# A nanobody against a dioxygenase ferredoxin

How does a binder cover a surface that is part charged and part greasy? The target here is the ferredoxin component of naphthalene 1,2-dioxygenase/salicylate 5-hydroxylase systems from Planctomycetota. Its site mixes strands bearing lysine, glutamate and tryptophan with loops bearing proline, histidine and leucine. Burying nonpolar surface is generally favorable, but polar groups that lose their water need new partners.

Target sequence: MPNTDWLPAAELADVPPGTAAEAVVGDAIVALVNVNGDIHALDGMCAHQGGPLGRGKLEGCTLTCPWHGWQYDAMTGQQLLSQHIRQRRYPVRIEGGTILVRLSDG

Starting nanobody (VHH), 118 residues: EVQLVESGGGVVQPGGSLRLSCAASGFTSSNYVDYWYRQAAGIERELIATINSDGLPMYVDSVKGRFTISRDNSENTMYLQMNSLRAEDTGLYYCARFDLVTFEITYWGQGTLVTVSS

All structures and changes in binding described here come from computation, not experiment. Numbering runs sequentially along each chain, without an antibody scheme, and every substitution is in the binder. Each variant is compared with the parent sequence, meaning the best design up to that point.

## CDR3 and the target's strands and proline loop

In the starting design, binder F103 lies against target R55, G56, K57 and P66. The variant F103N is predicted to bind worse and is set aside. It yields no reliable pose, so its contacts are unknown, but a small polar amide is probably a poor cover for this patch.

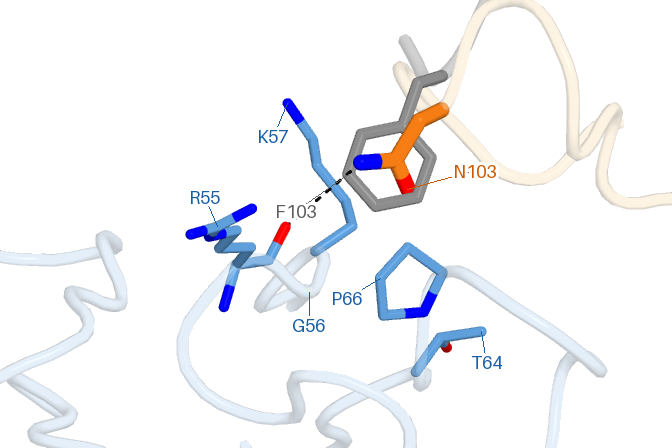
F103N is shown with target R55, G56, K57 and P66, with the old side chain in gray, the new one in orange and target residues in blue. Here and below, any dashes link polar atoms that lie close in one sampled model; the discussion ignores those that don't recur across predictions.

T106R replaces a threonine that hydrogen-bonds to target E59 through both backbone and side chain. Predicted binding is about the same, and T106 stays. The arginine forms a salt bridge with E59 and a hydrogen bond to target T64, while binder N52 settles against target H68. These gains may simply offset the loss of the threonine's bonds.

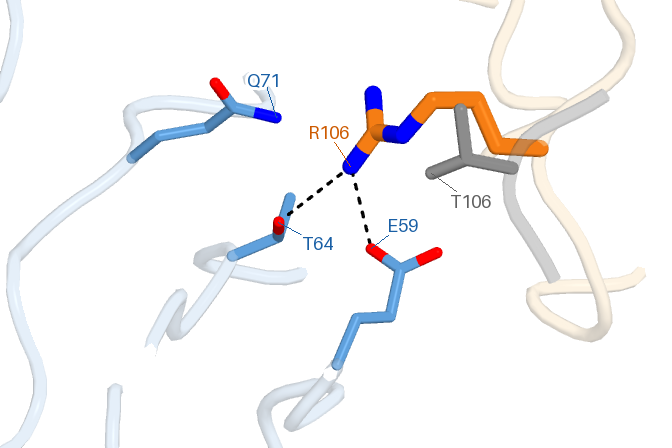
T106R is shown with target E59, T64 and Q71.

Binder L100 rests on target P66 and H68. Its isomer, introduced by L100I, underperforms badly in silico, so leucine remains. No trustworthy pose emerges. Isoleucine branches closer to the backbone, which may spoil the fit despite its similar hydrophobicity.

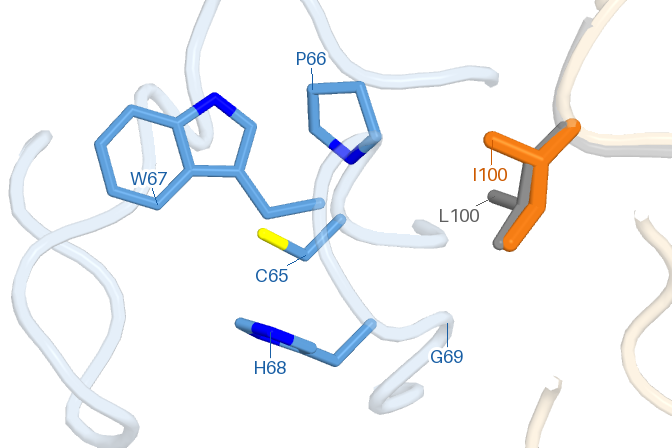
L100I appears beside the target segment from C65 to G69.

E104Q removes the charge from a residue whose backbone hydrogen-bonds to target K57. The substitution is expected to make little difference and is not adopted. Glutamine keeps that bond, as might be expected of a main-chain interaction, although binder L100 loses contact with target H68.

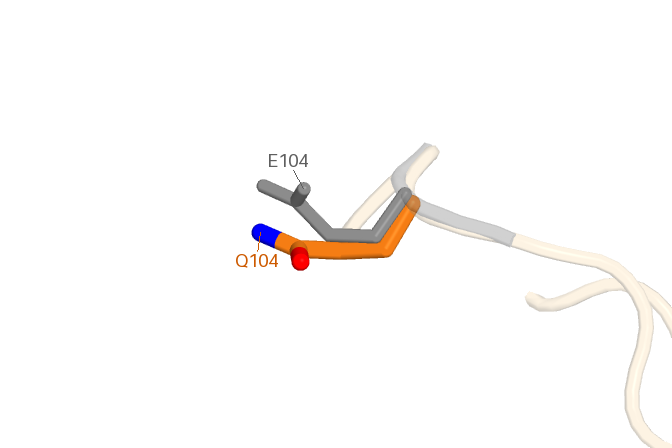
E104Q is shown with no target residue close enough to be drawn.

F103M puts a flexible thioether in place of the ring that covers target R55, G56, K57 and P66. This variant is predicted to bind better and becomes the parent sequence. Methionine contacts just G56 and P66 in this model, so the benefit may come from a more comfortable nonpolar fit.

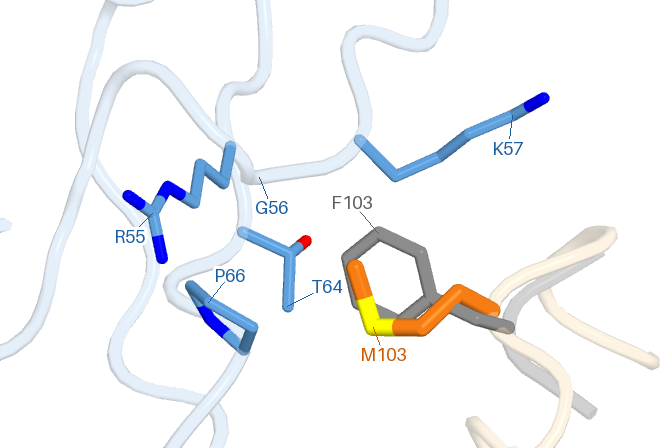
F103M is shown among target R55, G56, K57 and P66.

With M103 present, L100I alters a leucine that now meets target P66, W67 and H68. It is expected to reduce affinity, and L100 is retained. Isoleucine only grazes P66 and W67, suggesting that leucine's shape reaches this loop better.

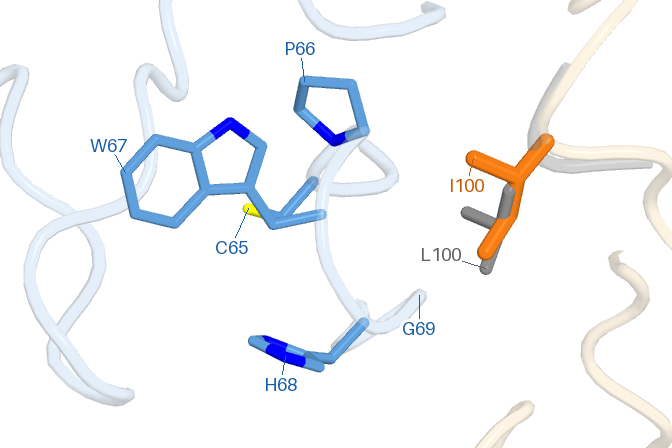
L100I is shown with target P66, W67 and H68.

## CDR2 and the target's histidines

Binder L56 has no consistent contact with the target. L56E outperforms the parent sequence in silico and is carried forward. The glutamate hydrogen-bonds to target H48, and binder M58 gains contact with target Q79. The likely advantage is that a previously idle position now offers a polar partner to the histidine.

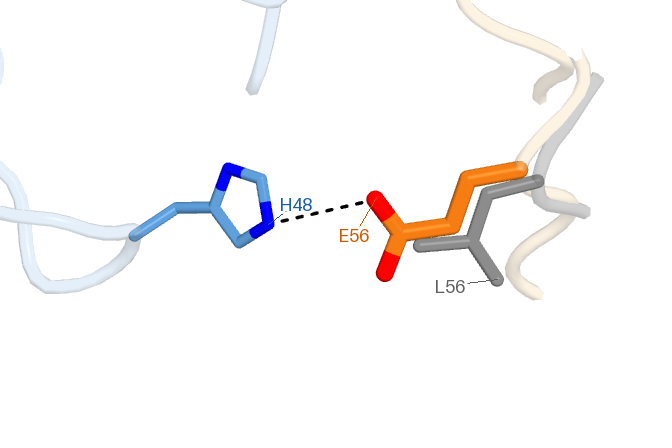
L56E appears next to target H48.

N52F enlarges a residue that only brushes target H48 and H68. Predicted affinity hardly moves, so N52 stays. The ring lies against target H68 and W70, but binder T50 loses target L81 and binder M58 loses target Q79. New packing seems to be paid for nearby.

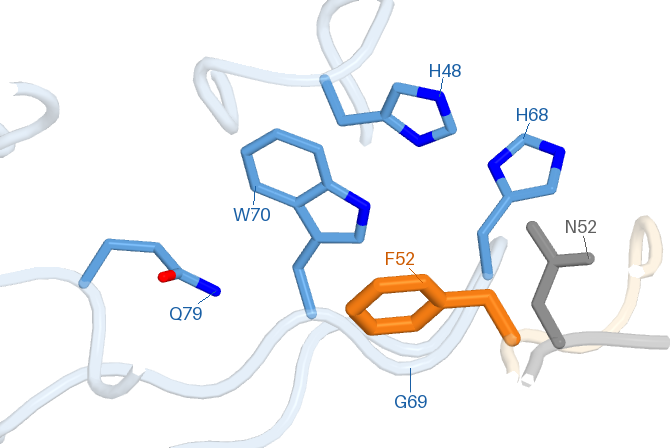
N52F is shown with target H48, H68, W70 and Q79.

## CDR3 around target K57

In the parent sequence, binder M103 now contacts target G56, K57 and P66. Restoring the ring with M103F is expected to hurt, and methionine is kept. Phenylalanine touches the same residues, so the contacts alone do not explain the difference, though it agrees with the earlier comparison of these side chains.

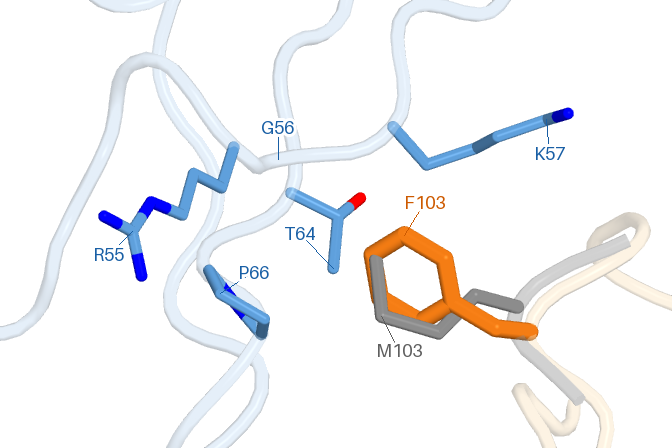
M103F is shown against target G56, K57 and P66.

M103Y brings a hydroxyl-bearing ring to the methionine's patch of target G56, K57 and P66. The variant is predicted to bind worse and is dropped. Tyrosine holds only P66, and the backbone bond from binder E104 to K57 disappears. A rigid ring may be harder to seat here than a flexible chain.

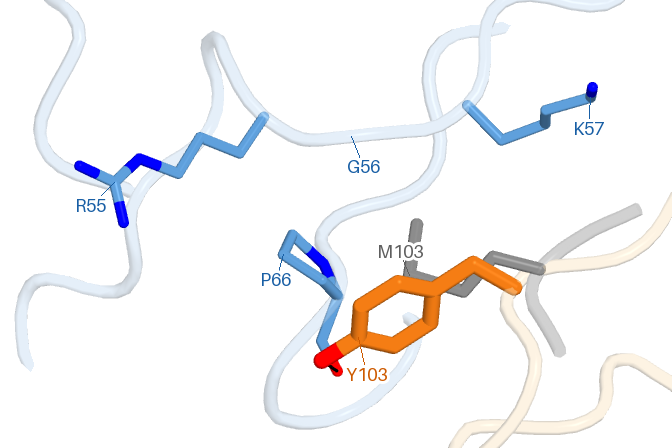
M103Y appears with target R55, G56, K57 and P66.

Binder I105 makes only glancing contact with target E59. I105P is expected to enhance affinity and joins the parent sequence. Proline merely skims target K57 and E59, and binder E104 loses its backbone bond to K57, so the contacts offer no clear explanation. Because proline restricts backbone rotation, it may hold CDR3 in a shape suited to binding.

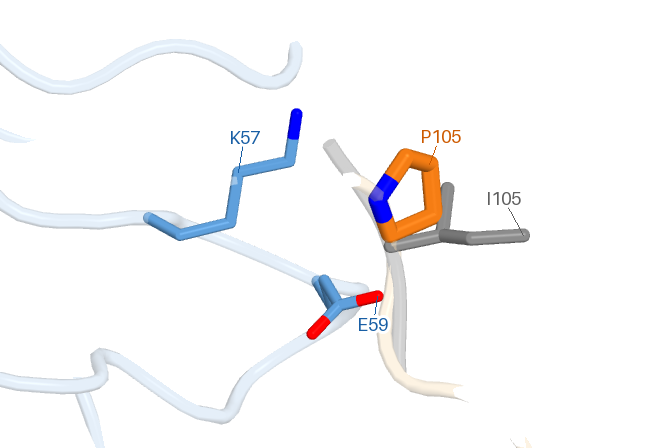
I105P is shown near target K57 and E59.

## Across the face formed by the three CDRs

In CDR2, M58Y replaces a methionine that spans target W70, Q79, L81 and S82. The variant performs about equally in silico, and M58 remains. Tyrosine keeps W70 and hydrogen-bonds to target H48 but gives up the other contacts, apparently an even trade.

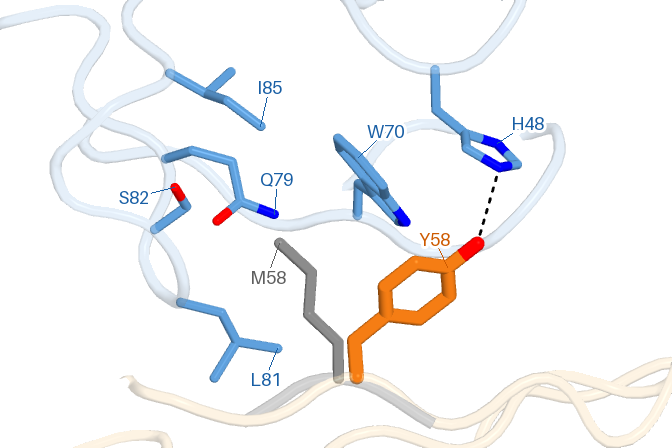
M58Y is shown with target H48, W70, Q79, L81 and S82.

In CDR3, T106K places a positive charge where threonine's backbone and hydroxyl bond to target E59. It is predicted to bind far worse and is discarded. Lysine keeps the backbone bond, forms a salt bridge with E59 and hydrogen-bonds to target Q71. However, binder L47 loses target L80, and binder L100 loses target H68. Accommodating the long chain may cost more than its new bonds return.

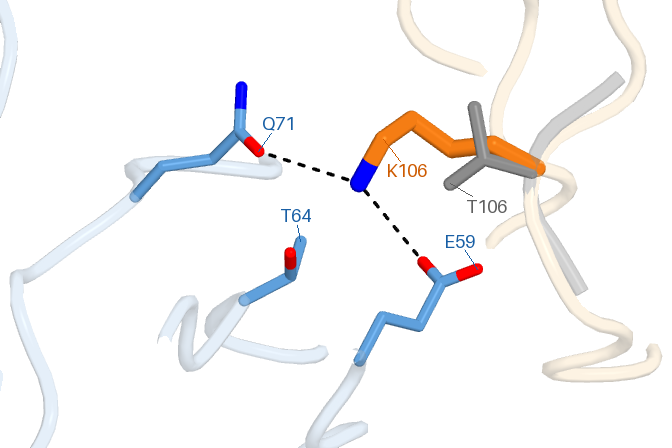
T106K appears beside target E59, T64 and Q71.

M103E introduces a carboxylate where methionine covers target G56, K57 and P66. A large loss of affinity is predicted, so M103 stays. Glutamate makes only faint contact with target R55, K57 and P66. Despite its positive residues, this patch seems to favor nonpolar contact, which the hydrocarbon stem of a lysine can also provide.

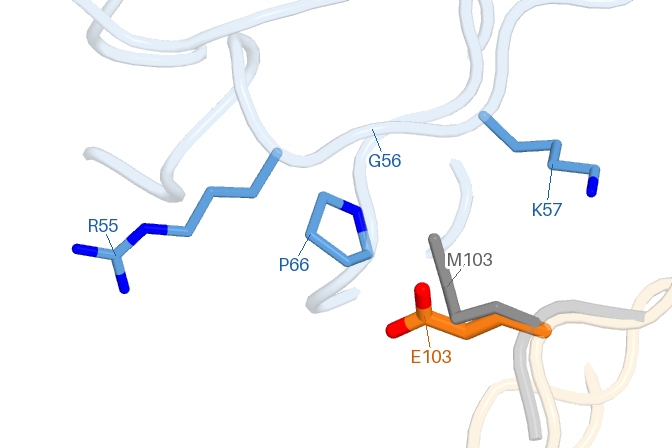
M103E is shown with target R55, G56, K57 and P66.

In CDR1, binder V33 sits against target G69. V33K underperforms by a wide margin in silico and is not kept. Lysine still meets G69 and hydrogen-bonds to the backbone of target H68, but the binder shifts its pose. A glycine lets its neighbors approach closely, probably leaving too little room for a long, charged chain.

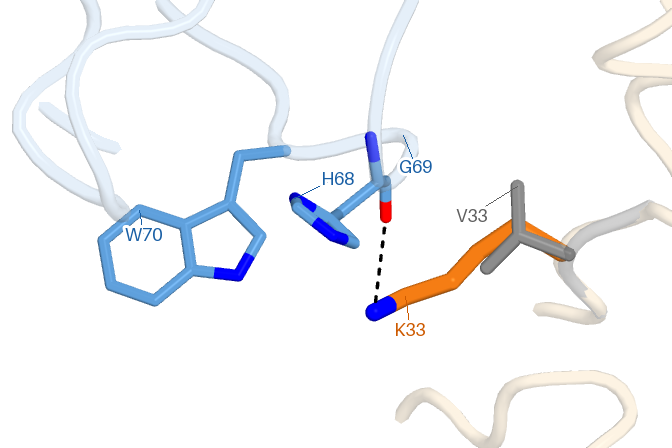
V33K is shown facing target H68, G69 and W70.

In CDR2, N52H changes an asparagine that lightly touches target H68. It is expected neither to help nor to hurt, and the parent sequence stands. Histidine makes fuller contact with H68, but as with phenylalanine, extra packing here seems to bring little net benefit.

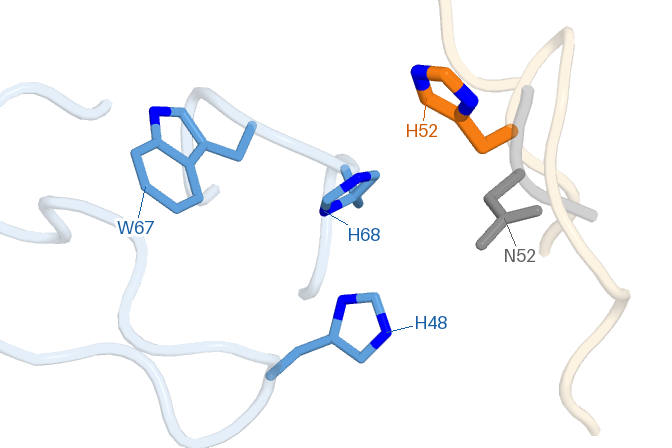
N52H appears with target H48, W67 and H68.

T106R, now in a parent sequence carrying E56, M103 and P105, again replaces the threonine bonded to target E59. It is expected to reduce affinity sharply, and T106 is retained. Arginine keeps the backbone bond, forms a salt bridge with E59 and hydrogen-bonds to target T64, none of which explains the loss. The same substitution was neutral in the starting design. Perhaps the altered CDR3 accommodates long side chains less readily, but no variant isolates the cause.

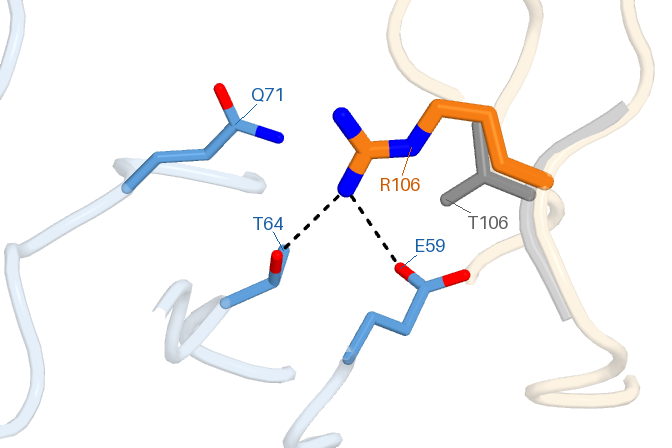
T106R is shown alongside target E59, T64 and Q71.

N52D swaps the amide that brushes target H68 for a carboxylate of similar size. This variant is predicted to bind better and is adopted. Aspartate also only brushes H68, so no new contact accounts for the gain. A favorable electrostatic interaction with the nearby target histidines is one possibility.

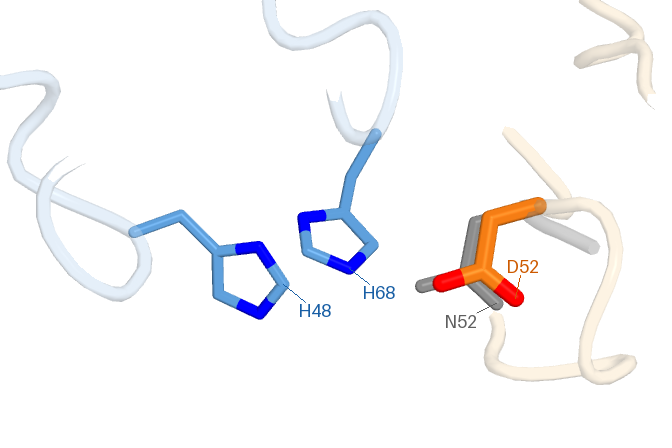
N52D is shown near target H48 and H68.

## The whole interface

The best design carries N52D, L56E, F103M and I105P. It is predicted to bind far better than the start, and its interface is modelled with confidence.

Final sequence: EVQLVESGGGVVQPGGSLRLSCAASGFTSSNYVDYWYRQAAGIERELIATIDSDGEPMYVDSVKGRFTISRDNSENTMYLQMNSLRAEDTGLYYCARFDLVTMEPTYWGQGTLVTVSS

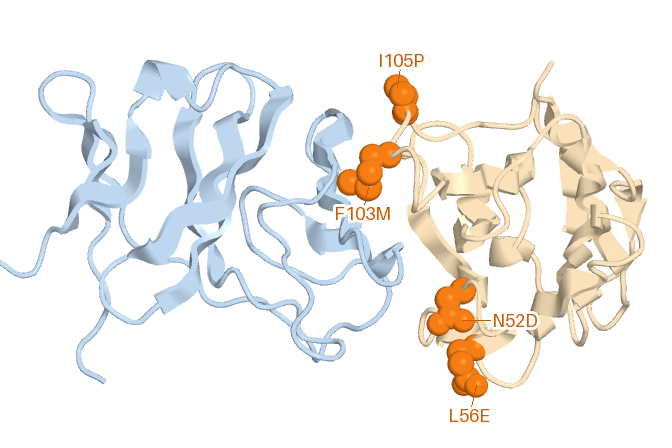
The final complex shows the target in pale blue and the binder in pale orange, with side chains that differ from the start as orange spheres.

The predictions favor a CDR3 with carefully shaped nonpolar side chains: flexible M103 against target G56, K57 and P66, and L100 against target P66 and W67. In the final model, M103 also supplies a backbone hydrogen bond to K57. Proline is preferred to isoleucine at binder position 105, where it ends up resting on K57, and compact T106 provides the hydrogen bonds to target E59.

Elsewhere, they favor small V33 against target G69 and acidic residues at binder positions 52 and 56, near the target histidines. Binder M58 covers target W70 and L81, though tyrosine is tolerated. Other binder residues contribute modelled contacts but are never varied: Y35 hydrogen-bonds to the backbone of target G69 and Y37 to target Q71, L47 and T50 meet the target's leucine patch at L80 and L81, and F98 lies on target K57 and T64.

The predictions argue against polar or aromatic replacements for M103, isoleucine at 100, lysine at 33, and long positive side chains at 106 in the improved binder. They favor side chains that fit the local shape and preserve neighboring contacts, since an added salt bridge or hydrogen bond does not by itself improve predicted binding.